Q: A tyrosine on a strand sits at the heart of this site on small ribosomal subunit protein uS8 from Saccharolobus islandicus.

The target is: MVFVNPLANALTSIYNNEMRRNKQAIIMPASKLVINVLRVMQKEGYVGEFEYIDDGRWGKITVQLLGRVNKCGPITPRYPLSYRQMIALPDYIRRYLPSKEIGIIIVSTSKGVMSHKEAARMRLGGVALGYVY

The starting nanobody is: QVQLVESGGALVQPGGSLRLSCAASGFTISTSVMRWYRQAPGKEREWVAGIIVRFDIKSYEDSVEGRFTISRDDARNTVYLQMNSLKPEDTAVYYCTKSKGKKGRNEENQYWGQGTQVTVSS

Backbone model:
């Protein structure tokens, strides 16, 4: 049995296209989780506009690249984080980022997908999904 | 054959509420991107709200976020726009659209309904 990880594929595509200095990444298949992660990356200024395209199958997403992603990727396993850990990231999460002040951990919470900084402000715990810097 | 029929437009007072309906035929909304646009007199058409029906993912233009809610009823093959706290600036013909499966919100990438008039005036 082959397992597909759409979020890992999406983040790998963004990273690879940024490194090649392409202006666009195309992500297939689309998923709700991928779209919500892209919303966070856009809000934080890492990517530009993105569009979901209904192709009658699994869908695809086009993403405008701004050259602002130095690295991004999934976090595996999806570690649980308390709200206090959103404020002071544990070592096994913090090592994904180059410093305490640079980058974000993208997390899933009861109120949606957001940055760890936003989760801390909202006093929410959740699970780690990925990182970008 | 794709058909979209909007209804529910009316004259309402400022602060009032209105629900627009978009009955779809010729396709199933559940696999579509559905949108609402509006056009005020003398203005360009502008995007108002959209829903990726498959994922129930909704998005809104900044000026209507918090006041308008897009929703769907798959059994009736219908999309709705609930408009609350209406302002005179919301006066426009409101159009329902279905994406043609191409990029973006461009008008040529949409199938268009005929529109329904919403007027917010005392």
């Amino acid at each position: 049995m082959v397992f597909v990880n759409p979020l890992a594929n999406a983040l790998t595509s963004i990273y690879n296209n940024e490194m090649r200095r392409n202006k666009q990444a195309i992500i297939m298949p689309a998923s709700k989780l991928v779209i919500n992660v892209l919303r966070v990356m856009q809000k934080e200024g890492y990517v530009g506009e993105f569009e979901y395209i209904d192709d009658g199958r699994w869908g695809k997403i086009t993403v405008q690249l701004l050259g602002r992603v130095n690295k991004c990727g999934p976090i595996t396993p999806r570690y649980p984080l308390s709200y206090r850990q959103m404020i002071a990231l544990p070592d096994y999460i913090r090592r994904y980022l180059p410093s305490k002040e640079i980058g974000i951990i993208i997390v899933s919470t009861s109120k949606g997908v957001m940055s760890h900084k936003e989760a801390a402000r909202m006093r929410l715990g959740g699970v780690a999904l990925g990182y970008v810097y | 054959q794709v058909q979209l029929v909007e209804s529910g437009g009316a004259l309402v007072q400022p602060g009032g509420s209105l629900r627009l309906s978009c009955a779809a035929s010729g396709f199933t909304i559940s696999t579509s991107v559905m949108r609402w646009y509006r056009q005020a007199p003398g203005k360009e058409r502008e995007w108002v709200a959209g829903i990726i029906v498959r994922f129930d993912i909704k998005s809104y233009e900044d000026s209507v976020e918090g006041r308008f809610t897009i929703s769907r009823d798959d059994a009736r093959n219908t999309v709705y726009l609930q408009m609350n706290s209406l302002k005179p600036e919301d006066t426009a013909v409101y159009y329902c659209t279905k994406s043609k499966g191409k990029k973006g919100r461009n008008e040529e990438n949409q199938y268009w309904g005929q529109g329904t008039q919403v007027t917010v005036s005392s």

How do they meet?

A: With each chain numbered sequentially, that tyrosine is Tyr52, and the binder's Val33, Ile52 and Phe55 rest against it. Binder Arg35 forms a salt bridge with target Glu51. All structures and outcomes here are computed, with nothing measured in a lab.

Q: Does the first trial, with leucine in place of both the binder's Ser32 and Ile52, outperform the start?

A: No, it is predicted to bind far worse. Ser32 in CDR1 only grazes target Asp54, while Ile52 in CDR2 leans on target Tyr52. Leucine's different branching may fit the ring poorly, but the variant cannot be placed reliably.

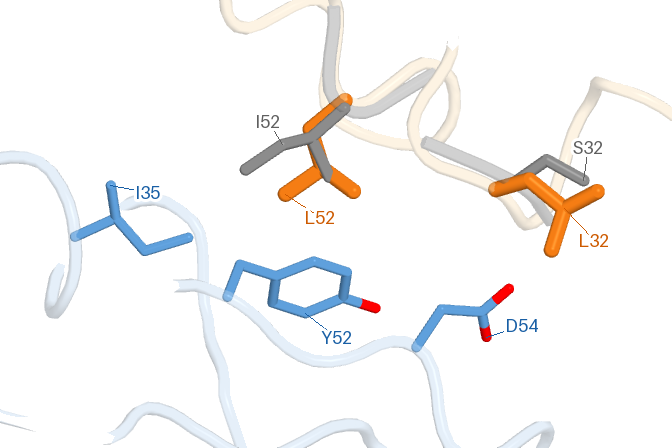
Leucines in place of Ser32 and Ile52, laid onto the earlier pose, with old side chains gray, new ones orange and target Ile35, Tyr52 and Asp54 blue. Only one of the repeated predictions is pictured each time, with dashes for its possible hydrogen bonds; a bond that most other predictions lack is treated as absent in the text.

Q: Should tyrosine in place of Gly101, with glutamate in place of Lys103, weaken the binder?

A: Yes, weaker binding is expected. Both original CDR3 residues merely brush the target, and the new pose is uncertain, so contacts don't explain the loss.

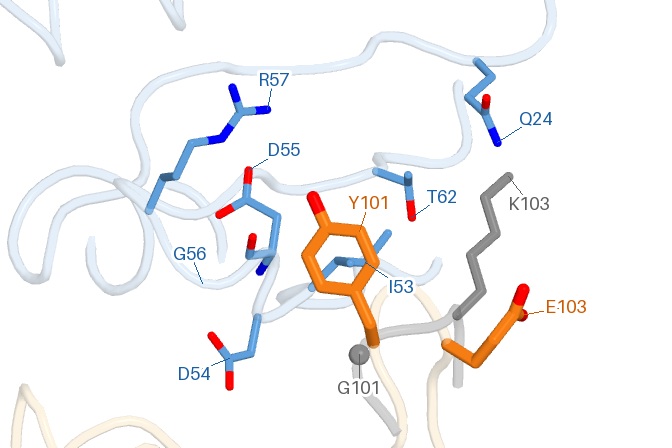
Tyrosine and glutamate in place of Gly101 and Lys103, laid onto the earlier pose near target Gln24, Ile53, Asp54 and Thr62.

Q: With valine in place of Ile52 and serine in place of Phe55, does the binder retain, exceed or fall short of its starting binding?

A: It falls far short in the prediction, with no dependable pose. Phe55 in CDR2 nestles among target Ala30, Ser31, Lys32, Ile35 and Tyr52. Shrinking both side chains probably strips away hydrophobic contact.

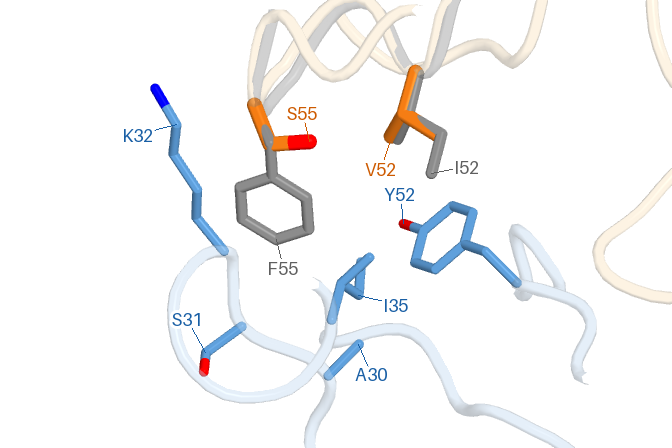
Valine and serine in place of Ile52 and Phe55, laid onto the earlier pose near target Ala30, Ile35 and Tyr52.

Q: Does a binder with methionine in place of Arg54 and phenylalanine in place of Gly101 outperform the start?

A: No, its computed binding is far worse, and its pose is unclear. Arg54 in CDR2 hydrogen-bonds to the backbone of target Arg57 and Trp58 and lies against that tryptophan. Methionine's side chain cannot donate those bonds, though either change could be responsible.

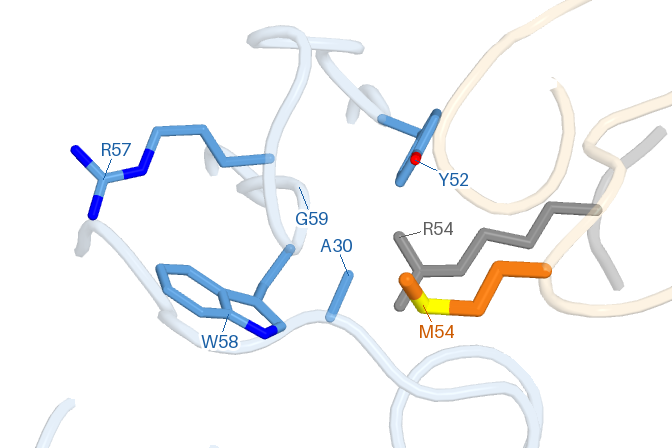
Methionine in place of Arg54, near target Tyr52, Arg57 and Trp58.

Q: Should the binder do worse with alanine in place of Arg54 and serine in place of Arg105?

A: Yes, it is predicted to bind worse, again without a reliable pose. Arg105 in CDR3 only skims target Glu51, so losing Arg54's contacts seems the likelier cause.

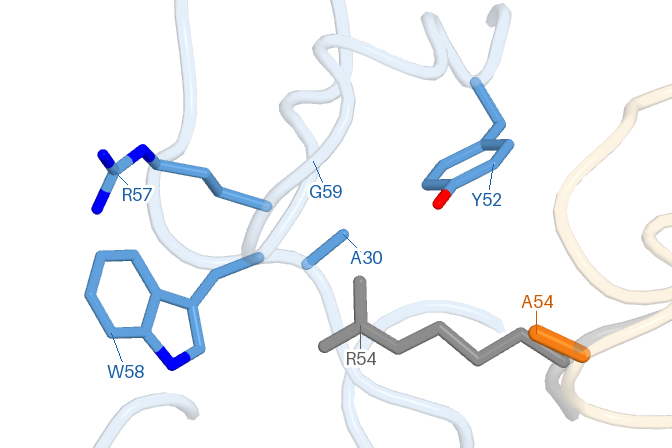
Alanine in place of Arg54, near target Arg57 and Trp58.

Q: Does binding hold, rise or fall with isoleucine in place of the binder's Arg54 and proline in place of Gly101?

A: Modelled binding falls, and the pose is unresolved. Isoleucine lacks arginine's hydrogen-bonding group and proline restricts the loop, so both may contribute.

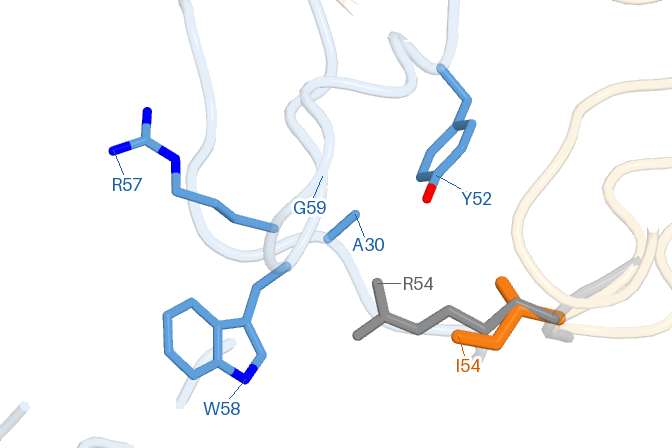
Isoleucine in place of Arg54, near target Arg57 and Trp58.

Q: Does leucine in place of the binder's Lys102 improve on the start?

A: No, they are predicted to perform alike. This CDR3 position gains contact with target Ile53, and packing grows elsewhere, but binder Arg54 loses its bond to target Arg57's backbone. These effects may cancel, and the start remains the best design so far.

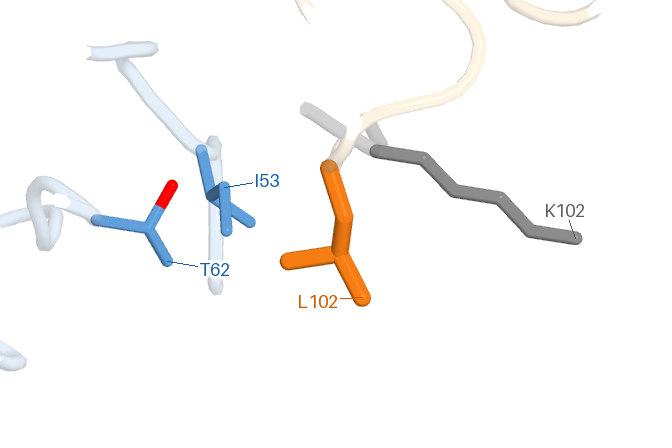
Leucine in place of Lys102, near target Ile53 and Thr62, with the old binder laid onto the new pose.

Q: Should tryptophan in place of the binder's Ile57 weaken binding?

A: No, it is predicted to bind better, and the change is kept. Like isoleucine, this CDR2 tryptophan touches Lys32 and Ile35 on the target helix, but it also reaches Arg39 and hydrogen-bonds to Asn36. Its broad ring and NH group apparently outweigh losses such as binder Lys58's backbone bond to target Arg39.

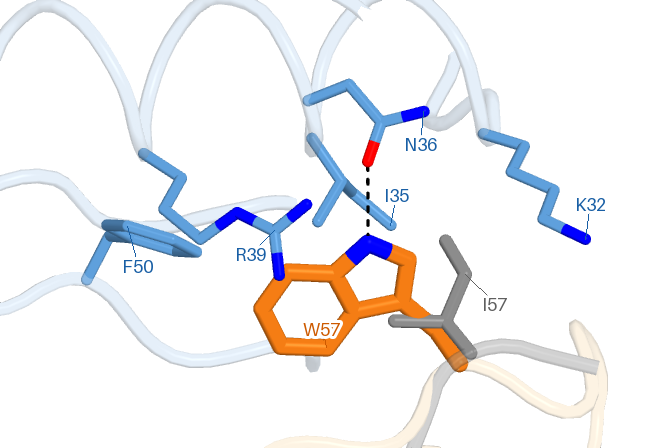
Tryptophan in place of Ile57, near target Lys32, Ile35, Asn36 and Arg39.

Q: With glutamine in place of Trp57 and histidine in place of Gly101, does the binder match, exceed or fall short of the best design so far?

A: Its predicted binding falls far short, and no clear pose emerges. Glutamine can hydrogen-bond but probably cannot cover the helix as the ring does. Histidine's share is unknown.

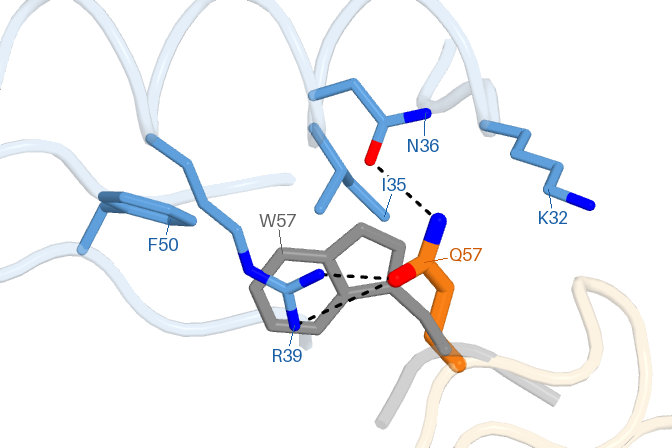
Glutamine in place of Trp57, near target Ile35, Asn36 and Arg39.

Q: Does leucine in place of the binder's Phe55 outperform the best design so far?

A: No, it is predicted to underperform. Leucine keeps target Ser31 but loses Ala30, Ile35 and Tyr52, while binder Arg35 and Ser99 lose their bonds to target Glu51. Hydrophobicity alone seems insufficient without the ring's size and shape.

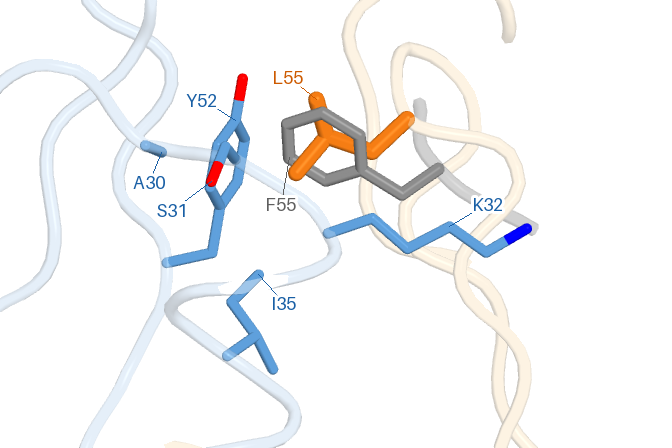
Leucine in place of Phe55, near target Ala30, Ser31, Ile35 and Tyr52.

Q: Should the binder do worse with glutamate in place of Ser59 and phenylalanine in place of Lys103?

A: No, it is expected to bind far better, and both changes carry forward. Neither old residue has a steady contact in the preceding design. Phe103 in CDR3 now spreads over target Gln24, Glu49, Thr62, Val63 and Gln64, a strand surface that plausibly suits a flat ring. Glu59 in CDR2 just reaches the target's oppositely charged Arg39. The trial cannot divide the credit.

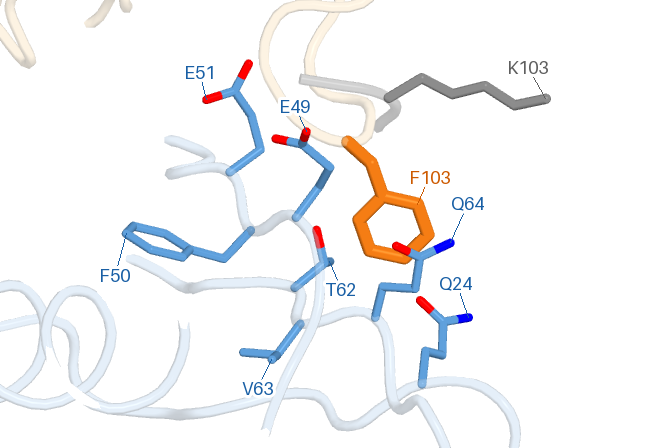
Phenylalanine in place of Lys103, near target Gln24, Glu49, Thr62, Val63 and Gln64.

Q: Does proline in place of the binder's Glu107, with leucine in place of Gln110, outperform that design?

A: Yes, computed binding improves, and both are kept. Neither CDR3 position steadily touches the target, before or after. Binder Phe103 trades target Gln24 for Phe50, and binder Arg105 meets target Glu49, though other contacts disappear. An indirect effect on loop shape is possible.

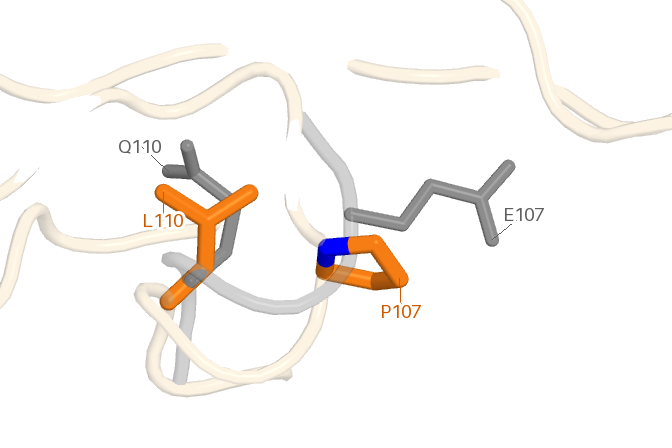
Proline and leucine in place of Glu107 and Gln110, with no target residue close enough to draw.

Q: Should glutamine in place of the binder's Arg54, with arginine in place of Gly104, weaken binding?

A: Yes, a large loss is predicted, with no trustworthy pose. Arg54 here bonds to target Tyr52 and Arg57's backbone and rests on Trp58. Glutamine may be too short, or arginine may crowd CDR3 where glycine grazes target Glu49 and Glu51.

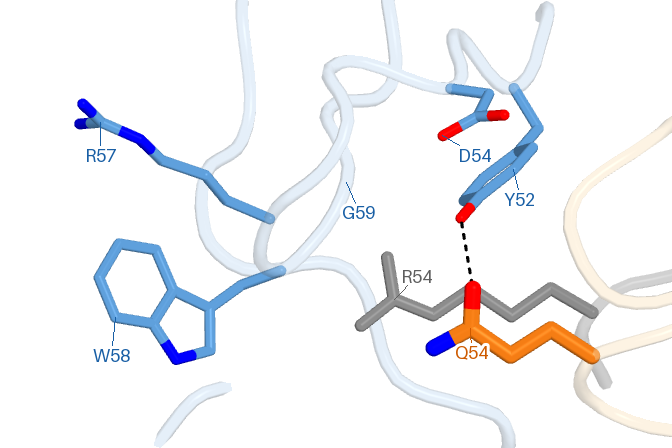
Glutamine in place of Arg54, near target Tyr52, Arg57 and Trp58.

Q: Does binding hold, rise or fall with isoleucine in place of the binder's Trp57 and lysine in place of Phe103?

A: It falls sharply in the prediction. Isoleucine loses target Asn36, Arg39 and Phe50, while lysine lies against only target Glu51 and Thr62. This fits both rings mattering, without separating them.

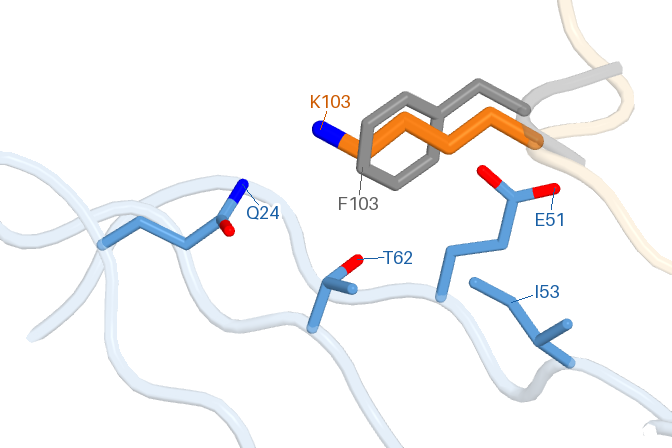
Lysine in place of Phe103, near target Glu51 and Thr62, with the old binder laid onto the new pose.

Q: Does proline in place of the binder's Ser99 outperform the best design so far?

A: No, it is predicted to bind far worse. Ser99 in CDR3 hydrogen-bonds to target Glu51, which proline scarcely touches. Proline has no donor and may also distort the loop, and a new bond from binder Thr31 to target Asp54 evidently doesn't compensate.

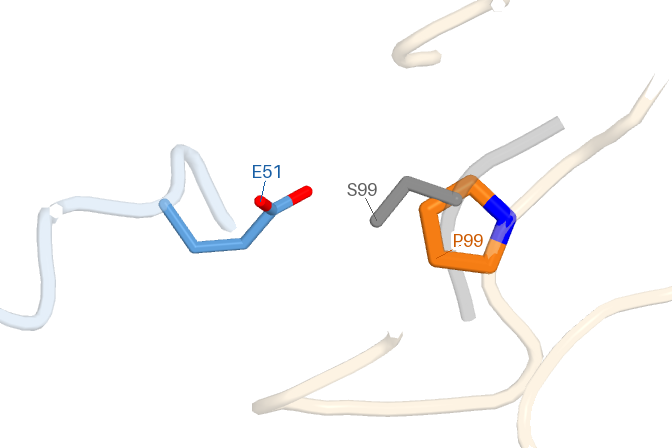
Proline in place of Ser99, near target Glu51.

Q: Which design is best overall?

A: The one carrying Trp57, Glu59, Phe103, Pro107 and Leu110. It has a confidently modelled interface and is predicted to bind far better than the start.

Its sequence is: QVQLVESGGALVQPGGSLRLSCAASGFTISTSVMRWYRQAPGKEREWVAGIIVRFDWKEYEDSVEGRFTISRDDARNTVYLQMNSLKPEDTAVYYCTKSKGKFGRNPENLYWGQGTQVTVSS

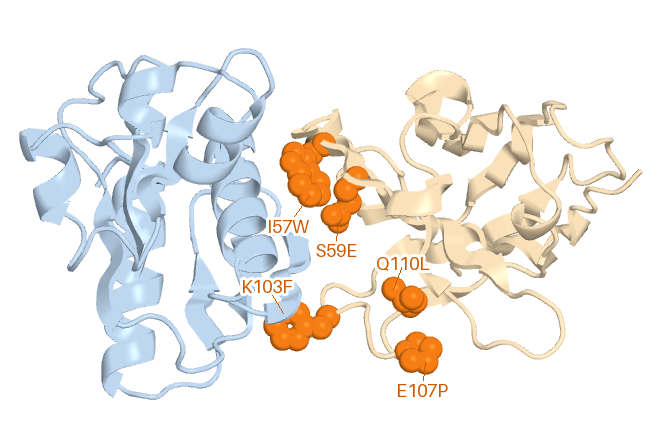
The final complex, with the target pale blue, the binder pale orange and side chains that differ from the start as orange spheres.

Q: What does this target want from a binder?

A: The predictions favor aromatic rings on the binder: Phe55 beside target Ile35 and Tyr52, Trp57 along the helix, and Phe103 across the strands, with Val33 and Ile52 adding hydrophobic contact at the tyrosine. They also favor polar partners: binder Arg35 and Ser99 for target Glu51, binder Glu59 in a salt bridge with target Arg39, and binder Arg54 for the backbone of target Arg57. They argue against smaller replacements for the rings and against proline at binder position 99. Every variant replacing the binder's Ile52, Arg54 or Gly101 also fares worse, although always alongside a second change.